Student: A tyrosine stands out on the helical face this nanobody covers. The target is a histidine kinase dimerisation/phosphoacceptor domain-containing protein from Candidatus Colwellbacteria.

Target: MENPGEGQEDHLRVLKHNLKTPLTVVKGYLSFWKNDSNLRFPPKKQKEFVMKALENAEKLEELINTTFEEIMKDYEKKENKVI

Starting nanobody: QVQLQESGGGLVQPGGSLRLSCAASGSISGSDVVGWYRQAPGKQREPVAISINPDVTEYAEPVKGRFTISRDNAQNKVYLQMNSLKPEDTAVYYCWLYSLKTDSYSWGQGTQVTVSS

Structure prediction before any mutation:
């Protein structure tokens, strides 16, 4: 007999993973700027890394927004069924 | 601390191929940044190929299209497939890992690659 909260907890774990993926890419690209200069690529490539970090930050923002919309829709459906 | 050990270096003729392997002493996480750097005689150490995560890679321009980085997290290994080798690729190749979790990085001890006719 499954606890209803366990299904929702698994969904939240998957969501957390999906949100972290673009975040870890952002942190990975920026680590070449933060760390020892011996680790850096040439300046043109380093500028590309910053732009790719920005792109992944925008992907994260979009994912947050769509996830919030899904959660709000589920909340609204549950309120409409309470009667 | 993760310890890294490279293997697969050696002497090869121009146009040949080599596959470098890097064994890690601990687990390689999907969020770890791994890669290969090289140092030629009299030059500074430079990046060659980087895996930001299992799906995202970056290459230095001189090796793009010729070298391929890959990883096997289940076996805690990182690879560098080097094709169409040139004398300019002669260097000591270092495996490298950056842990986002601990904000720390490790170097291997290096493996010599020599491309000469």
């Amino acid at each position: 007999m499954e606890n209803p909260g366990e299904g929702q907890e698994d969904h939240l774990r998957v969501l957390k993973h999906n949100l972290k993926t673009p975040l870890t890419v952002v942190k990975g690209y920026l680590s070449f700027w933060k760390n020892d200069s011996n680790l850096r690529f040439p300046p043109k490539k380093q500028k590309e890394f910053v732009m790719k970090a920005l792109e992944n930050a925008e992907k994260l923002e979009e994912l947050i927004n769509t996830t919030f919309e899904e959660i709000m829709k589920d909340y609204e459906k549950k309120e409409n069924k309470v009667i | 601390q993760v310890q890294l050990q490279e293997s697969g270096g050696g002497l090869v003729q121009p146009g040949g191929s080599l596959r470098l392997s890097c064994a890690a002493s601990g687990s390689i996480s999907g969020s770890d940044v791994v890669g290969w750097y090289r140092q030629a005689p009299g030059k500074q150490r430079e990046p060659v190929a980087i895996s930001i995560n299992p799906d995202v890679t970056e290459y230095a321009e001189p090796v793009k299209g010729r070298f391929t980085i890959s990883r096997d997290n289940a076996q805690n290994k990182v690879y560098l497939q080097m094709n169409s080798l040139k004398p300019e690729d002669t260097a000591v190749y270092y495996c490298w890992l950056y842990s986002l979790k601990t904000d720390s990085y490790s170097w291997g001890q290096g493996t010599q690659v020599t491309v000469s006719s």

What meets that tyrosine?

Tutor: Target Y29 meets binder I52, V56 and E58, numbered sequentially along the chain and not by an antibody scheme. Every structure and outcome here is computed, not measured. Each mutant is compared with the reference, the best design so far.

Student: What's the binding verdict on I50L?

Tutor: Unfavorable: weaker predicted binding. In CDR2, leucine rests against target F32 and F41 as isoleucine does, but binder I52 loses target V25. The different branching may shift the loop.

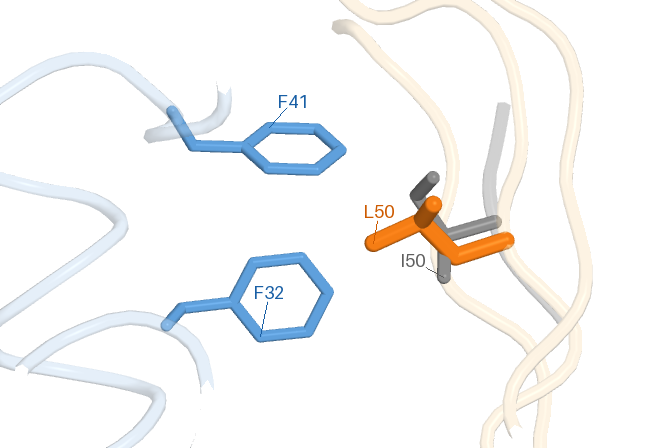
I50L beside target F32 and F41, with the old side chain gray, the new one orange and target residues blue. Here and below, any dashes link polar atoms that lie close in one sampled model; the description keeps to bonds found in a majority of the models.

Student: With V33I and D103S, would binding suffer?

Tutor: Yes, it is predicted to. CDR1 residue 33 moves from target F32 to G28, and serine in CDR3 gives up the salt bridge to target K34. Binder Y37 also loses its hydrogen bond to the target's L39 backbone. Either substitution could be responsible.

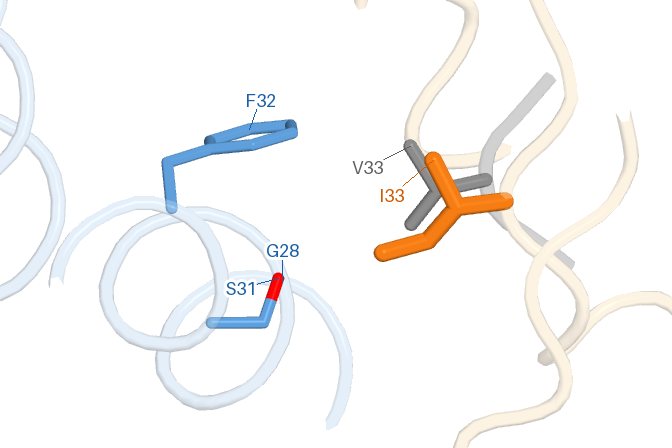
V33I with target G28, S31 and F32.

Student: I'm tempted to drop E58W. Would I miss a better binder?

Tutor: No, predicted binding falls steeply. This CDR2 glutamate hydrogen-bonds to target Y29, lies against F49 and pairs with K45 and K52. Tryptophan cannot complement those lysines, a plausible cause, though the mutant's placement is too uncertain to describe.

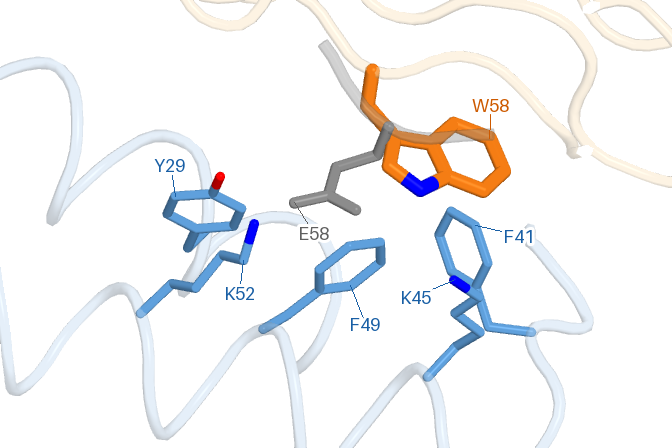
E58W among target Y29, K45, F49 and K52.

Student: Should we expect N53L with Y59D to improve the binder?

Tutor: No, expect no meaningful change. In CDR2, leucine settles against target T24 and V25, where asparagine only grazes V25, while residue 59 stays peripheral. Binder V33 loses target F32, I52 loses target V25 and Y37 loses its hydrogen bond, perhaps offsetting the gain.

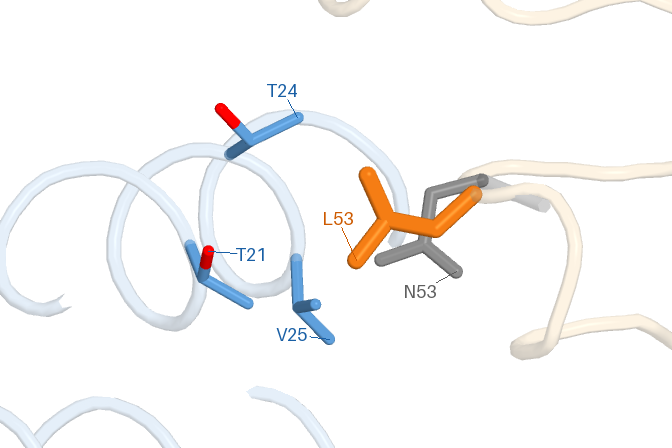
N53L near target T21, T24 and V25.

Student: Where does Y98L with S99D belong: stronger, weaker or unchanged?

Tutor: Stronger, by prediction, so this CDR3 pair enters the reference. Leucine only brushes target S31, which tyrosine leans on, and neither residue at 99 makes a lasting contact. The benefit may be indirect, since binder V56 gains target V25 and binder L100 gains target G28.

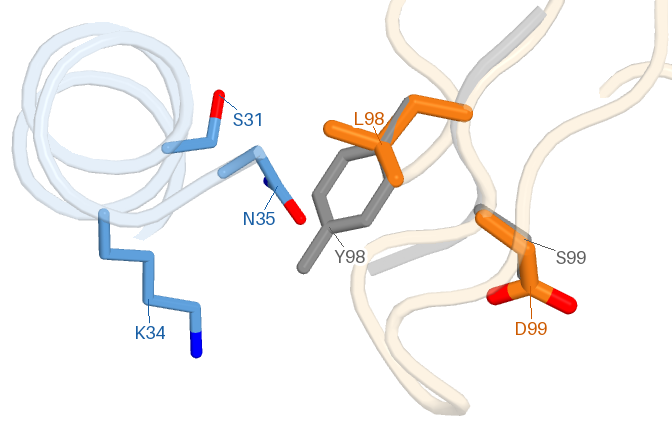
Y98L and S99D with target S31, K34 and N35.

Student: Would swapping the reference for its Y59I mutant improve our hit?

Tutor: No, it's a predicted setback. Tyrosine skims target F41 and K45, and isoleucine only K45. Such faint contacts don't explain the decline.

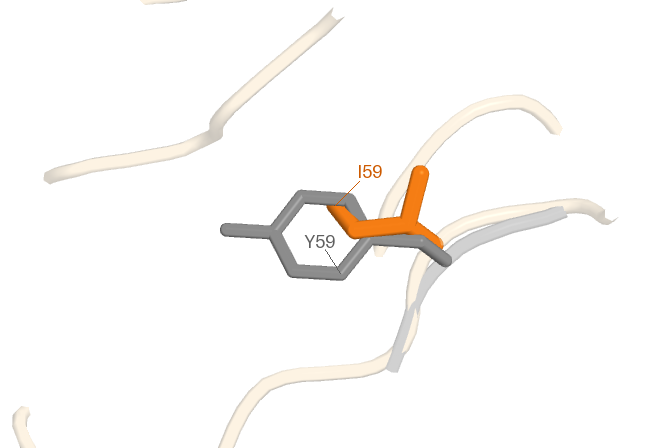
Y59I, with no target residue close enough to draw.

Student: How do I52L and L100I fare together?

Tutor: Unfavorably: much weaker computed binding. CDR2 residue 52 keeps target G28 and Y29 but trades V25 for F32. CDR3 residue 100 keeps target K27 but loses G28. Glycine leaves the helix backbone exposed, so exact shape may matter there, though the blame can't be divided.

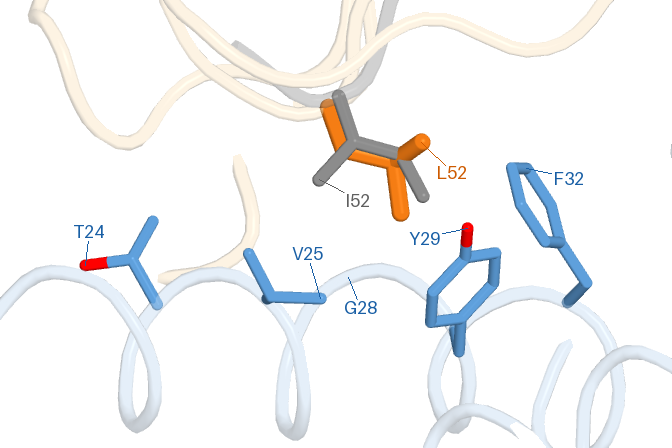
I52L with target V25, G28, Y29 and F32.

Student: Would E58Y plus L100F hurt binding?

Tutor: Yes, severely, according to the prediction. No reliable arrangement emerges, so the new contacts are unknown. Removing the charge facing target K45 and K52 may contribute, as may adding a ring beside target K27 and G28.

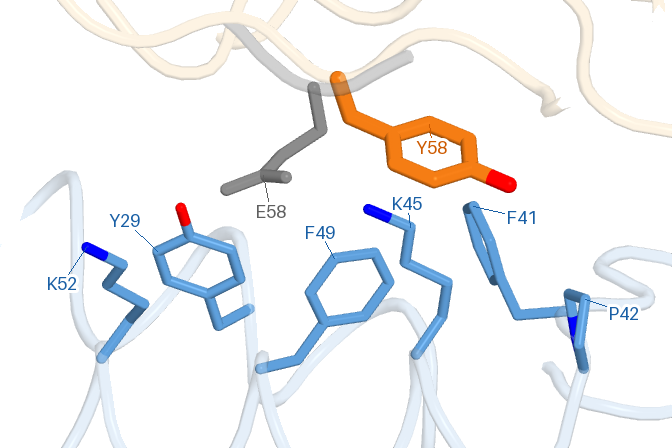
E58Y among target Y29, K45, F49 and K52.

Student: If I skip L100E with Y105W, do I lose a better binder?

Tutor: No, expected binding is far weaker. In the reference, these CDR3 residues cover target K27, G28 and L39, but the mutant can't be placed with confidence. Burying a charge or accommodating a larger ring could each be costly.

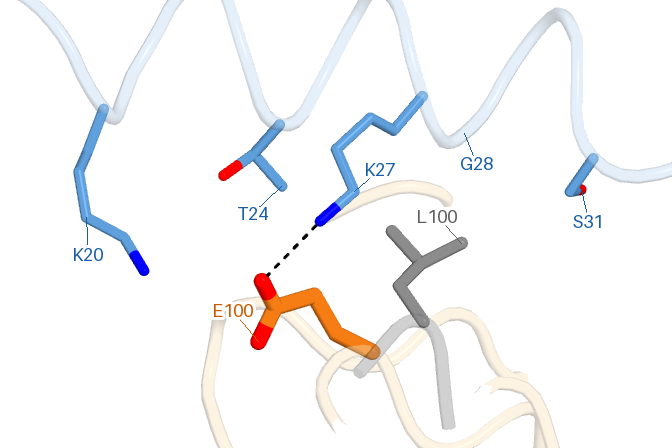
L100E near target T24, K27, G28 and S31.

Student: If we introduce Y59M and D103G, should the binder improve?

Tutor: No, expect a decline. Methionine stays as marginal as tyrosine, while glycine removes the salt bridge to target K34 and may loosen CDR3. Binder Y37 loses its hydrogen bond too, and new contacts with target N35 and N38 apparently don't compensate.

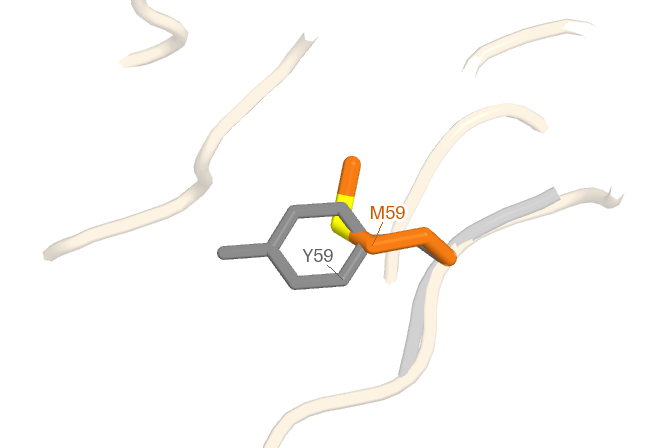
Y59M, with no target residue within drawing range.

Student: Sort E58V with D103Y: stronger, weaker or no change?

Tutor: Weaker, as modelled. Valine touches target Y29, F41 and F49, and tyrosine lies along target K34, but the hydrogen bond and salt bridges from these positions vanish. Nonpolar contact seems a poor replacement for them.

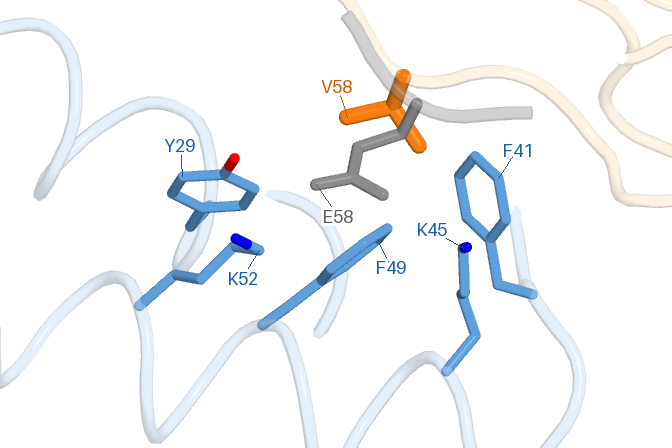
E58V among target Y29, F41, K45, F49 and K52.

Student: Would V33M with Y105Q be a step up from the reference?

Tutor: Yes, a predicted improvement, and both carry forward. The longer, flexible methionine spans target G28 and F32, whereas valine reaches only F32. Glutamine largely lets go of target L39, and binder V56 and W96 lose target V25 and F32, respectively. Methionine's reach is an appealing explanation, but no mutant isolates it.

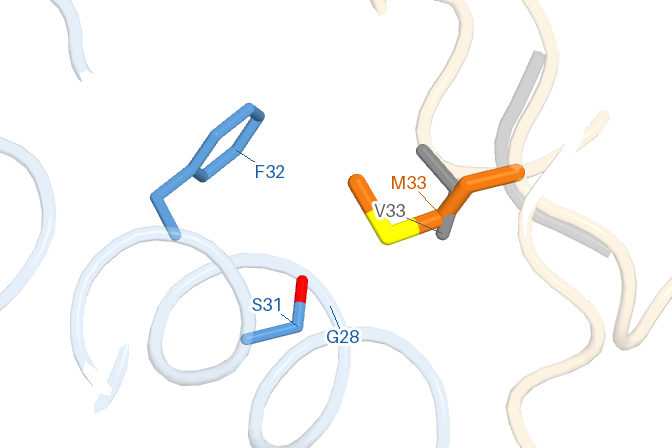
V33M with target G28, S31 and F32.

Student: What's the verdict on Y59L?

Tutor: Indifferent: no real change in predicted binding. Leucine, like tyrosine, hardly reaches target F41 and K45. The reference keeps tyrosine.

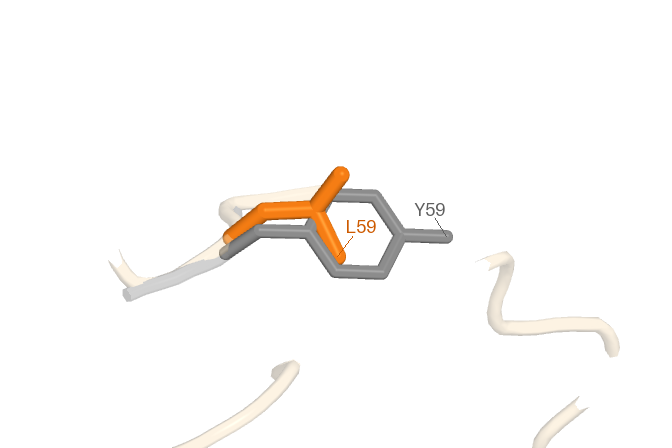
Y59L, with no target residue near enough to show.

Student: With N53L alone, would binding suffer?

Tutor: No, it is predicted to improve, and this becomes the reference. Asparagine only grazes target T21 and V25, while leucine nestles against T24 and V25, whose methyl groups suit it. Binder I52 gains target T24 and V56 regains target V25, though W96 loses target L39. The earlier neutral result includes Y59D and a different background, either of which might mask the benefit.

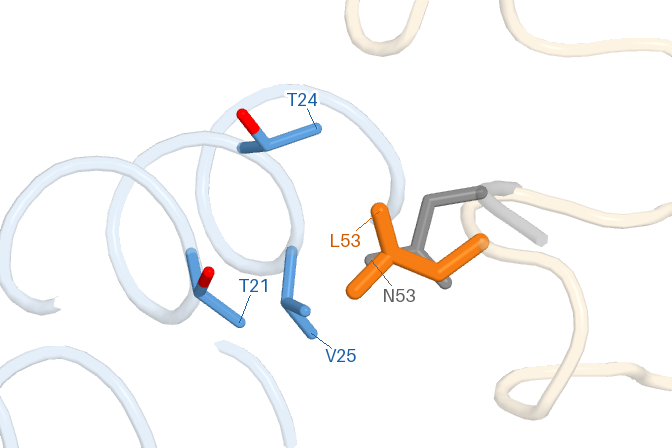
N53L beside target T21, T24 and V25.

Student: Would leaving out Y59D with S104E mean missing a better binder?

Tutor: No, it is expected to bind about the same. Residue 59 now hydrogen-bonds to target K45 through its backbone, which aspartate does too. In CDR3, neither serine nor glutamate at 104 engages the target steadily.

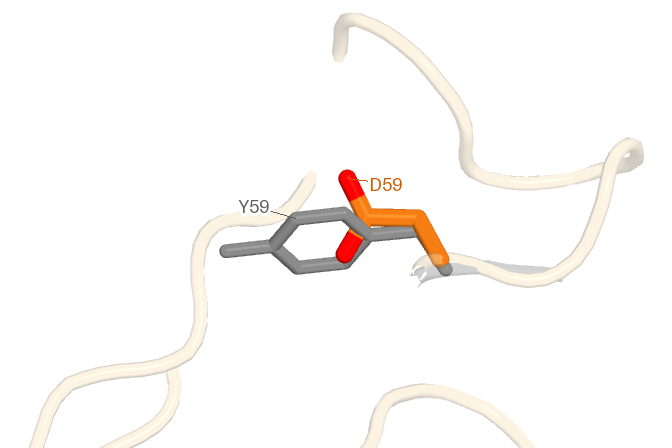
Y59D, with no target residue close enough to appear.

Student: Should we expect a gain from I52Y and D103E?

Tutor: No, expect a large decline. Glutamate preserves the salt bridge to target K34, but tyrosine at 52 exchanges target Y29 for V25. Binder L53 loses V25, and binder Q105 loses a hydrogen bond to target N35. Crowding by the ring is plausible, although the longer acid may contribute.

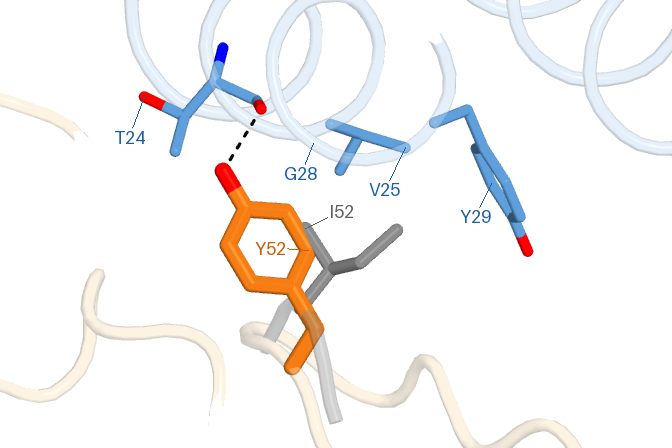
I52Y with target T24, V25, G28 and Y29.

Student: Which bin takes G30N with Y59D: stronger, weaker or no change?

Tutor: No predicted change, so the reference stands. CDR1 residue 30 just brushes target T24 either way, and residue 59 keeps its backbone bond. Binder K64 no longer sits near the like-charged target K45, and contacts with target F41 and F49 are added, without evident benefit.

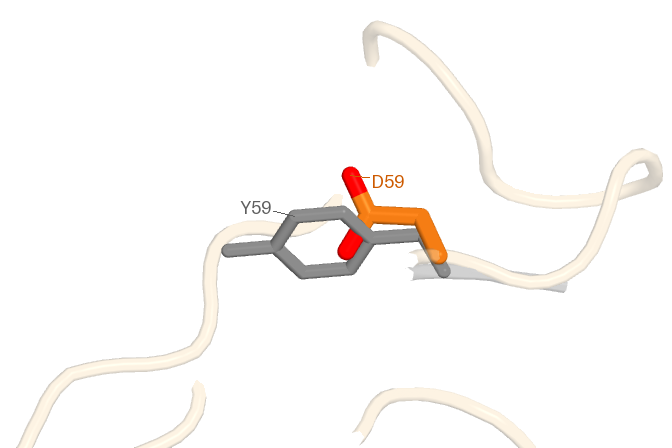
Y59D, without any target residue near enough to draw.

Student: Which design comes out best overall?

Tutor: The one carrying V33M, N53L, Y98L, S99D and Y105Q. Its predicted binding is far better than the starting nanobody's, and its interface is modelled with confidence.

Final nanobody: QVQLQESGGGLVQPGGSLRLSCAASGSISGSDMVGWYRQAPGKQREPVAISILPDVTEYAEPVKGRFTISRDNAQNKVYLQMNSLKPEDTAVYYCWLLDLKTDSQSWGQGTQVTVSS

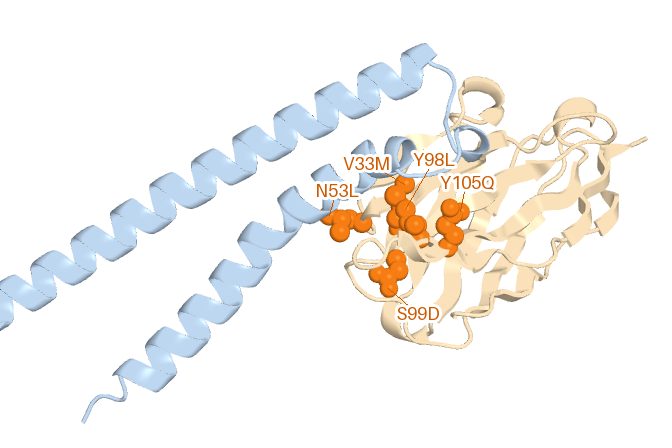
The final complex, with the target pale blue, the binder pale orange and side chains that differ from the start as orange spheres.

Student: So what does this target want from a binder?

Tutor: The predictions favor closely fitted nonpolar side chains along the target helix from T24 to F32: binder M33, I50, I52, L53, V56 and L100. Beside them, framework Y37, P47 and W107 cover target L39 to F41. They also favor acids facing the lysines, with binder E58 meeting target K45, K52 and Y29, binder E61 meeting K45, and binder D103 meeting K34.

They disfavor aromatics at binder position 58, and every mutant lacking the acid at 58 or 103 does worse. So do those altering I50, I52 or L100, even by exchanging leucine and isoleucine, although most of this evidence comes from paired substitutions. Binder position 59 tolerates leucine and apparently aspartate, but isoleucine is predicted to weaken binding there.